Designing a minibinder against an extracellular serine-rich protein from Apiospora

The site on this Apiospora extracellular serine-rich protein is built mostly from loops, where hydrophobic side chains lie among acidic residues and exposed backbone groups. A small helical binder has to cover the greasy patches while satisfying the polar atoms between them. Every structure and outcome described here is a computed prediction, untested by experiment.

The target, possibly one domain of the full protein: MSFLAWSSCLATLVVVSQCARIRIDVGSNGAPALIYTPRTVTAQVGDIVDFHFIDENAASSVVRGIAGAPCTPYPAKKEGFFNSGFILGEPTGSNVFSVEVNETTPIPIYCSVGGHCRAGMVGYINPGQGDFEAYASGAAALSKNEPPPMVPQTGGVYQQGVENGLIVITFVNAPSGGGGKGGKGGHQWGYGW

The starting 63-residue binder: EEEQEKLAQKIFNAKTEEELFEIVVKNKKQTNKELRAEAAQVAQYKFGGDPDAFLKRVIKKLK

Modelled complex:
């Protein structure tokens, strides 16, 4: 390990940007309402993307997509999948779904609610040149809504009523043994089964 | 908490979109935002319904 002998920044470990938190607002109470803000972000491995749900009147979601197939979910059993499920937000953005970035490759995202994806509710983590534009154009070109597979909220941590942007990512009290213990992302759909 | 889990089971097990709507509006004291979002998801996933239209109907009835 040269100048970075102890990990990413050896001699500048103190100045190395630690895991950053990146905010994306989901939905809007203004125009346009069906939007991620910002639509694209750049993130490093270990960064957290916090999706703050703003729209209290329409449900929104954030789902990992597939670049060549807009509005289609990434395979639910494949590592790196995430799905917030349908969420009604708060104007303060206090309902937050957080995803850890584990790769530097481009990751499209979309809203699986109704026709939101076709209406332009799409985004991108680490897009390459033209990636976002191609994904957005492909989504807008679809002739009908594709219902997502019903899958549990997964691939992230959901927290409600987060006070003034204070987010506790490490709220994982039961990491194994029981269902849904890998944080709120493991929450089972179909209560009481 | 326990009431909300029971309501979630009813929502998940609804057999039609109209039944789903009736469950939500008839239990308005227990139907918080999380349960309304879940119901809209069931409407879309199980019945091919429009979740935006579903939620608009629900909000109108809960007022």
């Amino acid at each position: 390990m040269s100048f970075l002998a102890w990990s990413s920044c050896l001699a500048t470990l103190v100045v190395v940007s630690q895991c950053a938190r990146i905010r994306i607002d989901v939905g809007s109470n203004g125009a346009p309402a069906l939007i991620y803000t910002p639509r694209t972000v750049t993130a490093q491995v270990g960064d957290i993307v916090d999706f703050h749900f703003i729209d209290e009147n329409a449900a929104s979601s954030v789902v990992r997509g597939i670049a060549g197939a807009p509005c289609t979910p990434y395979p639910a059993k494949k590592e790196g999948f995430f799905n917030s499920g349908f969420i009604l937000g708060e104007p303060t953005g206090s309902n937050v779904f957080s995803v850890e970035v584990n790769e530097t490759t481009p990751i499209p995202i979309y809203c699986s609610v109704g026709g939101h994806c076709r209406a332009g509710m799409v985004g991108y983590i680490n897009p390459g040149q033209g990636d976002f534009e191609a994904y957005a154009s492909g989504a807008a070109a679809l002739s009908k809504n594709e219902p997502p597979p019903m899958v549990p909220q997964t691939g992230g941590v959901y927290q409600q009523g987060v006070e003034n942007g204070l987010i506790v990512i490490t709220f994982v009290n039961a990491p194994s043994g029981g269902g849904g213990k890998g944080g709120k992302g493991g929450h089972q759909w179909g209560y009481g089964w | 908490e326990e009431e909300q889990e029971k309501l979630a089971q009813k929502i998940f097990n609804a057999k039609t979109e109209e039944e789903l709507f009736e469950i939500v509006v008839k239990n308005k004291k227990q139907t918080n935002k999380e349960l309304r979002a879940e119901a809209a998801q069931v409407a879309q996933y199980k019945f091919g319904g429009d979740p935006d239209a579903f939620l608009k109907r629900v909000i109108k009835k809960l007022k």

In the starting model, the binder's helix 3 lies along the target loop running from Phe86 to Glu90. Helix 4 meets target residues Asn57 to Ala59 and Val113 to His116, and helix 1 touches the aromatic residues of the target's C-terminal tail. Each round makes one substitution in the baseline, the best design so far.

Round 1. p.Gln44Asn, in helix 3, ranks far worse than the starting design. The binder's Gln44 rests against target Phe86 and Pro148 and hydrogen bonds to the backbone of Ser112 and Gly114. Asparagine keeps the amide but is one methylene shorter, and the variant cannot be placed reliably on the target. The likely reason is that the amide needs glutamine's full length to reach that backbone.

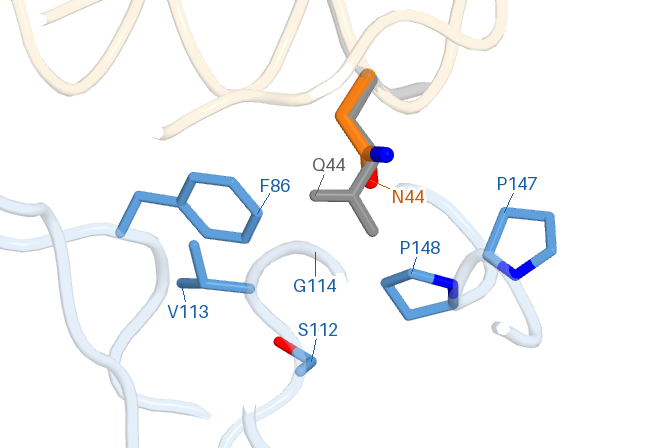
p.Gln44Asn laid onto the baseline pose near target Phe86, Ser112 and Gly114, with the old side chain gray, the new one orange and target residues blue. The close-ups each come from a single predicted structure, whose polar contacts are dashed; some don't hold up in repeat predictions, and the text doesn't count them.

Round 2. With p.Ala40Pro, also in helix 3, predicted binding is much weaker. The binder's Ala40 only grazes target Phe86, so there is little direct contact to lose, yet the binding mode becomes uncertain. Proline has no backbone NH to donate and tends to kink a helix, so it probably disturbs the segment that presents Ala37, Gln41 and Gln44.

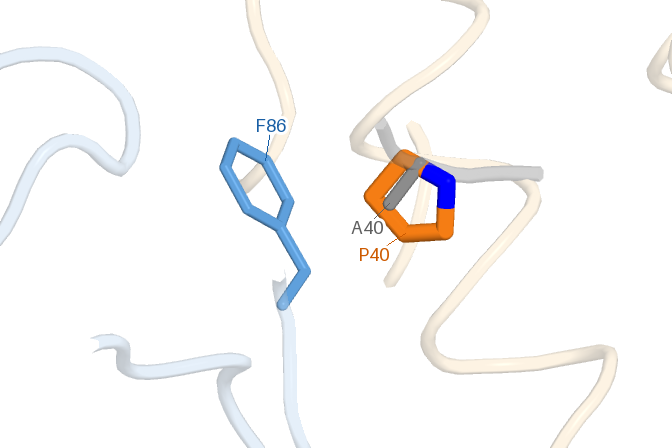
p.Ala40Pro laid onto the baseline pose beside target Phe86.

Round 3. p.Asp52Trp, in helix 4, gives a far poorer predicted binder. The binder's Asp52 sits against target His116 and hydrogen bonds to it, a natural pairing of carboxylate and imidazole. Tryptophan replaces that small acceptor with a bulky ring system, and no dependable pose remains. Either the missing bond or crowding could be responsible.

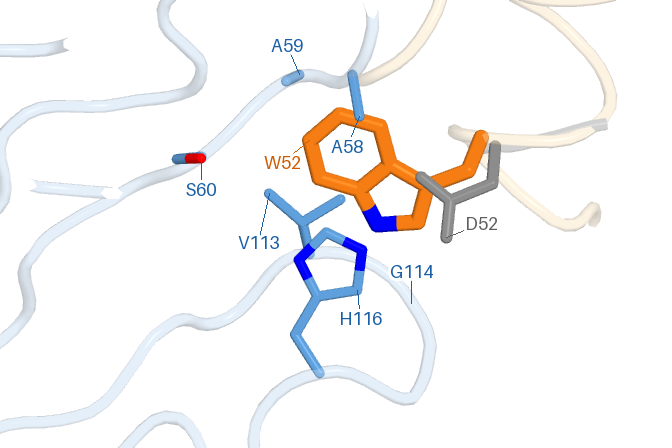
p.Asp52Trp overlaid on the baseline pose, with target Ala58, Val113 and His116.

Round 4. p.Asn52 in place of aspartate, the substitution p.Asp52Asn, ranks far worse than the baseline. Asparagine is almost the same size and can still hydrogen bond, but the variant has no trustworthy placement. Bulk alone therefore cannot explain the sensitivity here, and the interaction with target His116 may depend on the negative charge.

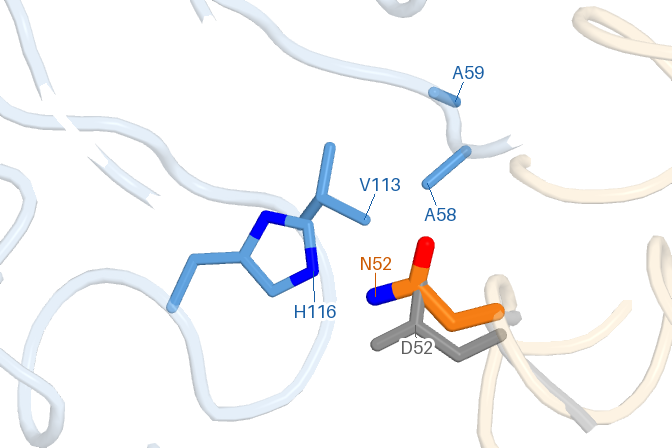
p.Asp52Asn overlaid on the baseline pose, with target Ala58, Ala59, Val113 and His116.

Round 5. Predicted binding is much weaker with p.Asp52His. In principle an imidazole could stack or hydrogen bond with target His116, but no well-defined complex emerges. Like tryptophan and asparagine, histidine lacks the carboxylate, which strengthens the inference that this spot prefers an acid.

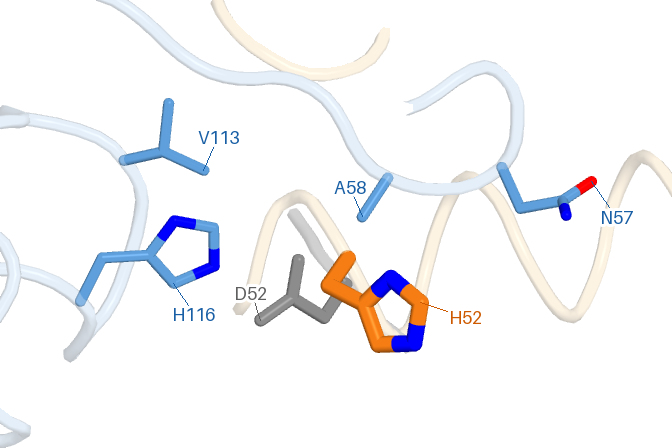
p.Asp52His laid onto the baseline pose near target Asn57, Ala58, Val113 and His116.

Round 6. p.Gln41Pro, in helix 3, makes a much poorer predicted binder. The binder's Gln41 engages target Phe86 through both close packing and a hydrogen bond to its backbone. Proline cannot offer that bond and is also likely to strain the helix. The pose becomes unreliable, and this variant cannot separate the two effects.

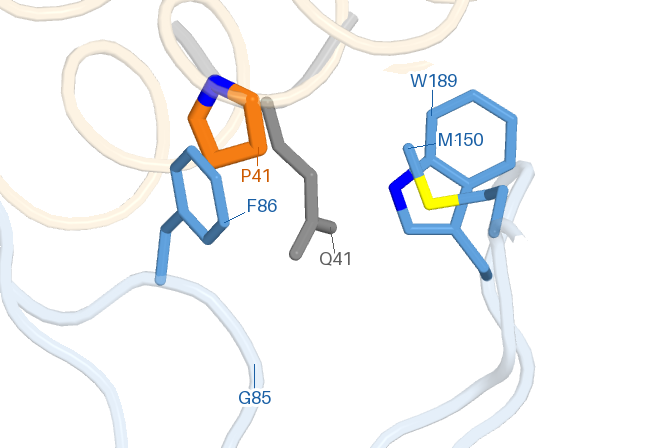
p.Gln41Pro overlaid on the baseline pose, with target Gly85, Phe86 and Met150.

Round 7. p.Lys28Arg, in helix 2, ranks better and becomes the baseline. Neither lysine nor arginine makes a lasting contact with the target, and the positive charge is retained. Elsewhere, the binder's Tyr45 now leans against target Phe86. The effect may be indirect, through a small adjustment of the helices, but the contacts do not show how it arises.

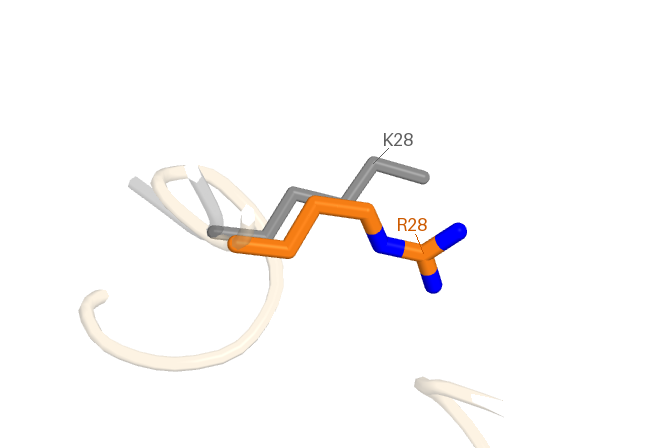
p.Lys28Arg, with no target residue close enough to be drawn.

Round 8. p.Asp52Glu ranks far worse than the baseline, which now carries Arg28. Glutamate preserves the charge facing target His116 and adds only a methylene, yet the binder's position is again unresolved. Taken with the other substitutions here, this suggests that the site needs a carboxylate held at just the distance aspartate provides.

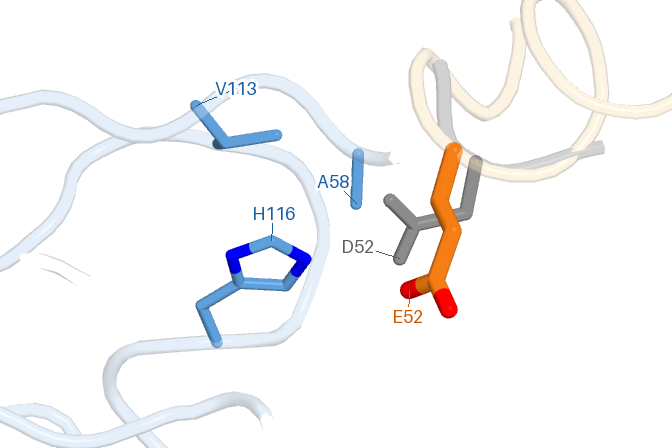
p.Asp52Glu laid onto the baseline pose near target Ala58, Val113 and His116.

Round 9. With p.Gln41Val, predicted binding is far weaker. In this baseline the binder's Gln41 touches target Met150 as well as Phe86, whose backbone it still bonds to. Valine might seem suited to such hydrophobic neighbours, but it yields no convincing pose. Like proline, it is short, has no side-chain hydrogen bond to offer and is less comfortable in a helix, so both reach and helix stability may be involved.

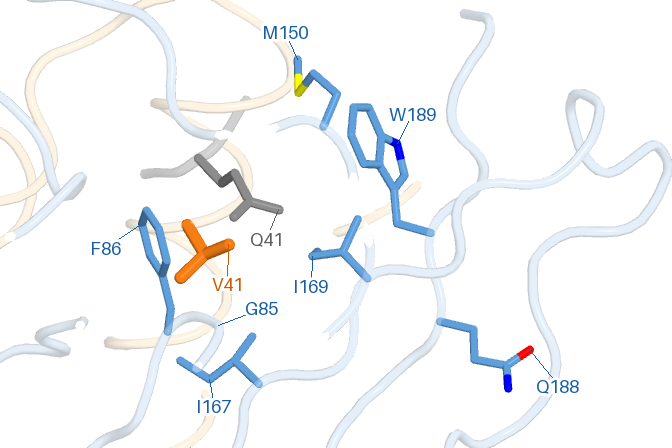
p.Gln41Val with target Gly85, Phe86, Met150 and Trp189 among the residues drawn.

Round 10. The p.Gln44Tyr variant is a far poorer predicted binder. The binder's Gln44 now lies against target Phe86 and Pro147, keeping its bonds to the Ser112 and Gly114 backbone. An aromatic ring could plausibly stack with phenylalanine or proline, but the complex loses definition. A rigid phenol probably cannot reproduce the hydrogen bonding of the flexible amide.

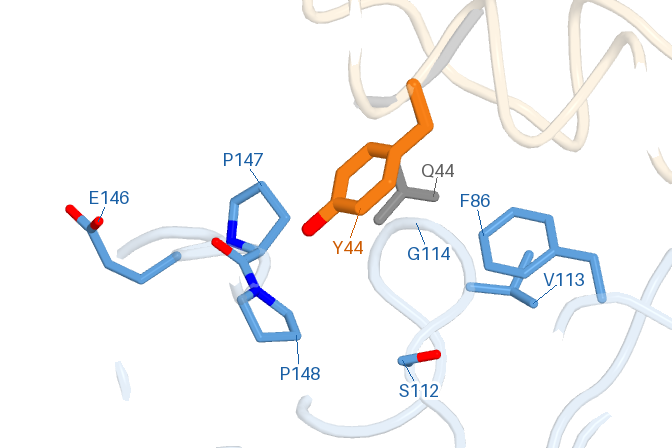
p.Gln44Tyr overlaid on the baseline pose, with target Phe86, Ser112, Gly114 and Pro147.

Round 11. p.Pro51Leu, in helix 4, ranks much worse. The binder's Pro51 nestles against target Phe86, Val113 and Gly114. Leucine is also hydrophobic, but it projects farther and frees the backbone, and the variant finds no secure placement. The compact ring may be needed to fit this surface, to shape the helix, or both.

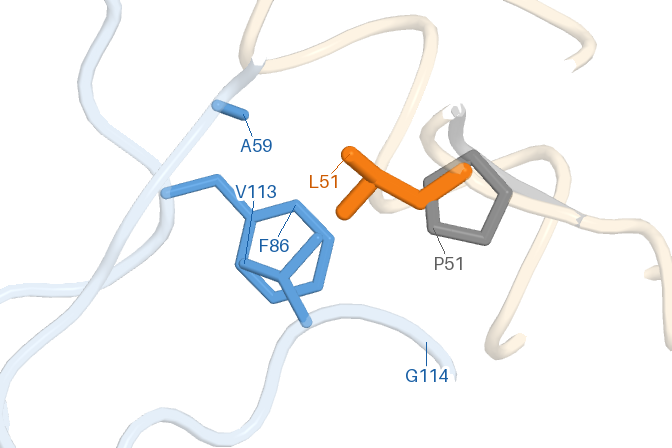
p.Pro51Leu laid onto the baseline pose near target Ala59, Phe86, Val113 and Gly114.

Round 12. Predicted binding is stronger with p.Phe12Arg, in helix 1, and this substitution is carried forward alongside Arg28. In the preceding baseline, the binder's Phe12 touches Tyr191 in the target's tail, whereas arginine has no persistent partner. No new contact explains the gain. The tail follows a glycine-rich stretch and is probably mobile, so an aromatic contact there may be worth little, while arginine is well suited to facing solvent.

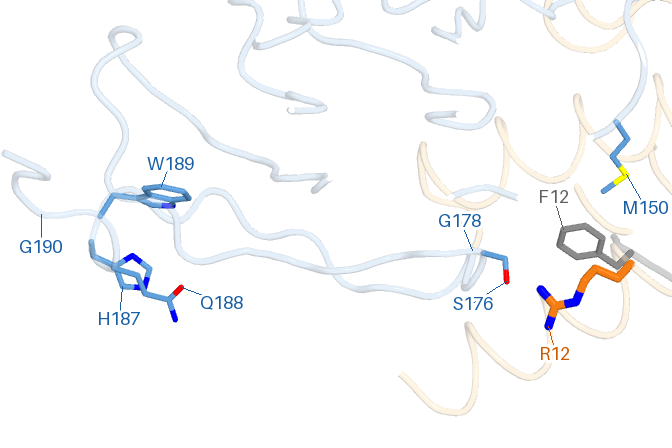
p.Phe12Arg with target Met150 and tail residues including Gln188, Trp189 and Gly190.

Round 13. p.Lys33Ile, in helix 3, leaves predicted binding about the same and is not kept. The binder's Lys33 forms salt bridges with target Glu56 and Glu90, bonds to the Gly89 backbone and lies along Leu88. Isoleucine gives up the polar interactions but touches Leu88 and Gly89, while the binder's Val42 picks up target Trp193. Hydrophobic contact may compensate, or the salt bridges may contribute less than their appearance suggests.

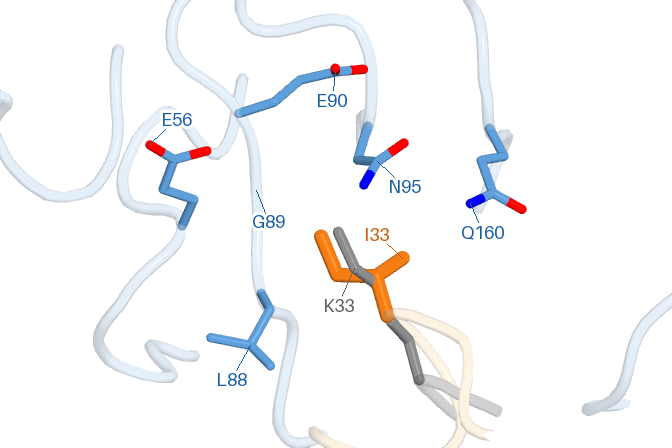
p.Lys33Ile among target Glu56, Leu88, Gly89 and Glu90.

Round 14. p.Arg12Trp ranks worse, so arginine stays. Tryptophan restores an aromatic contact with the target's tail, this time at Trp189, and the pose shifts. The binder's Gln44 and Tyr45 gain contact with target Pro148, but Tyr45 loses Phe86 and Pro149. Both aromatic residues tried at position 12 touch the tail and rank below arginine, which suggests that engaging it from here may compromise the fit at the main site.

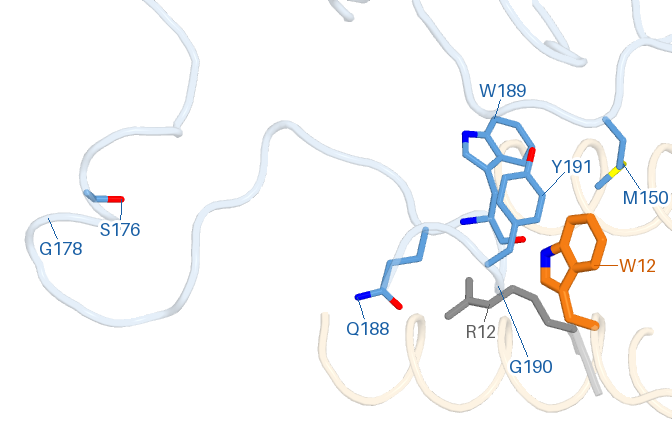
p.Arg12Trp near target Met150, Trp189, Gly190 and Tyr191.

Round 15. p.Gln44Arg gives a much poorer predicted binder. Arginine has ample hydrogen-bond donors for the backbone of target Ser112 and Gly114, but it is longer and charged, and its complex cannot be modelled with confidence. Since shorter, aromatic and basic replacements all fare badly, the position appears to need both the length and the neutral amide of glutamine.

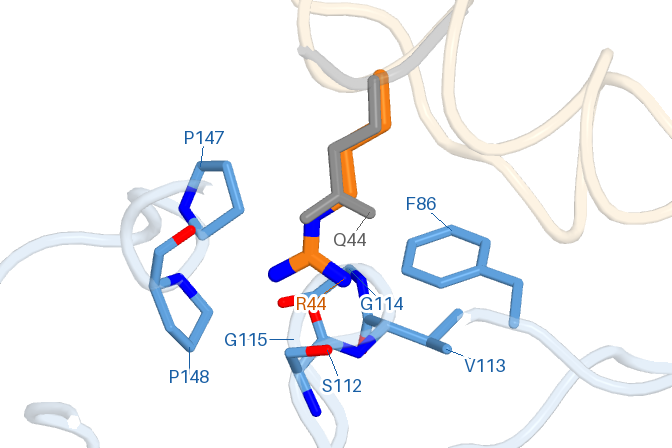
p.Gln44Arg overlaid on the baseline pose, with target Phe86, Ser112, Gly114 and Pro147.

Round 16. With p.Glu34His, in helix 3, the ranking is essentially unchanged and the baseline stands. The binder's Glu34 touches and hydrogen bonds to Gln160 on a target strand. Histidine keeps no consistent contact, and the pose moves. That this costs nothing evident suggests that the Gln160 bond is dispensable, as polar contacts at the rim of an interface often are.

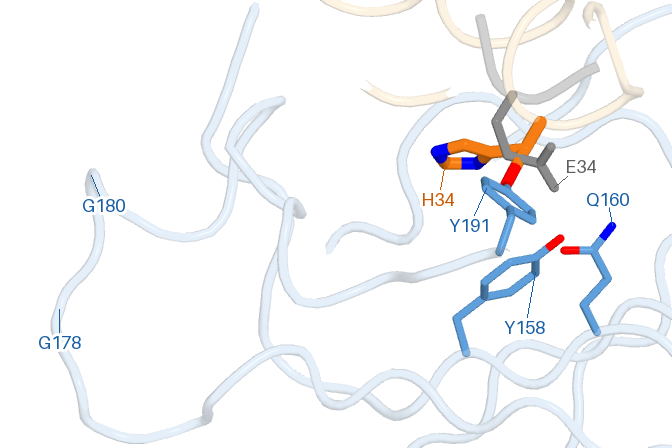
p.Glu34His near target Tyr158 and Gln160.

Round 17. p.Glu38Asp, in helix 3, is about as good a predicted binder as the baseline and is not adopted. The binder's Glu38 has no regular target partner. The shorter aspartate touches target Trp189, and the binder's Val42 gains Trp193. Both additions involve the tail, and again they bring no net benefit.

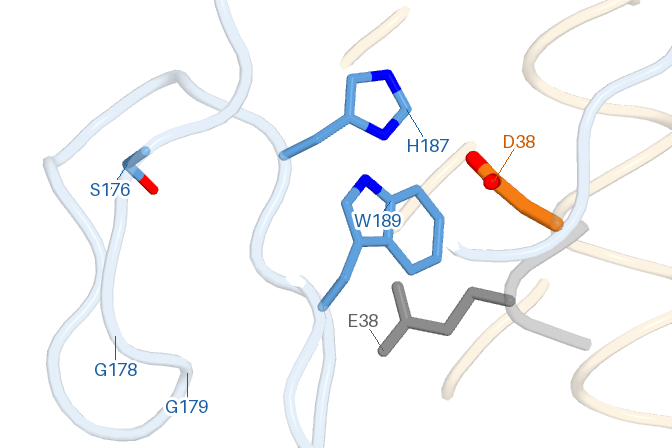
p.Glu38Asp with target Ser176, His187 and Trp189.

Round 18. p.Glu5Gln, in helix 1, makes no appreciable difference to predicted binding, so glutamate remains. Neither side chain holds a contact with the target. Removing the charge while keeping the size is apparently tolerated this far from the main site.

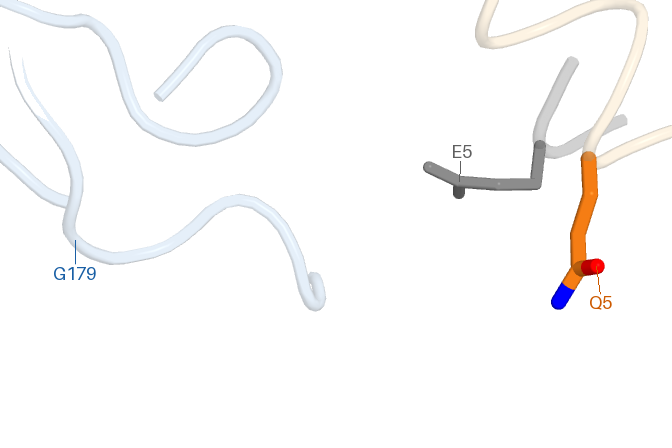
p.Glu5Gln near target Gly179.

The best design overall is the one from round 12, carrying p.Lys28Arg and p.Phe12Arg. It ranks better than the start, and its interface is predicted with confidence.

Its sequence: EEEQEKLAQKIRNAKTEEELFEIVVKNRKQTNKELRAEAAQVAQYKFGGDPDAFLKRVIKKLK

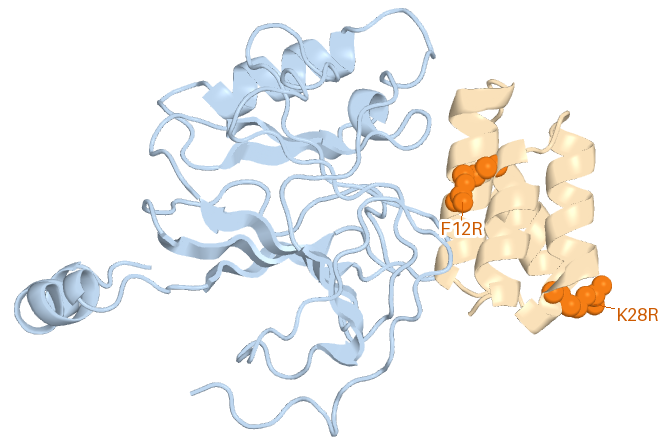
The final complex, with the target pale blue, the binder pale orange and the side chains that differ from the start as orange spheres.

The predictions favor a binder that surrounds target Phe86 and satisfies the nearby polar groups with closely fitted side chains. On the binder, that means glutamine at 41 for the Phe86 backbone (and, in the final model, Gln153), glutamine at 44 for the backbone of Ser112 and Gly114, proline at 51 against Phe86, Val113 and Gly114, and aspartate at 52 for His116. The binder's Ala37, Tyr45, Leu55 and Ile59 supply further packing, although no substitution tests them. The edge is more forgiving: lysine or isoleucine serves at 33, and glutamate or histidine at 34. Arginine is favored at 12 and 28, without steady target contact in either case.

The predictions argue against proline at 40 or 41 in helix 3, against even conservative changes to Gln44 and Asp52, and against aromatic residues at 12. Extra contact with the target's tail brings no predicted gain in these rounds, so preserving the fit around target Phe86, Gly114 and His116 comes first.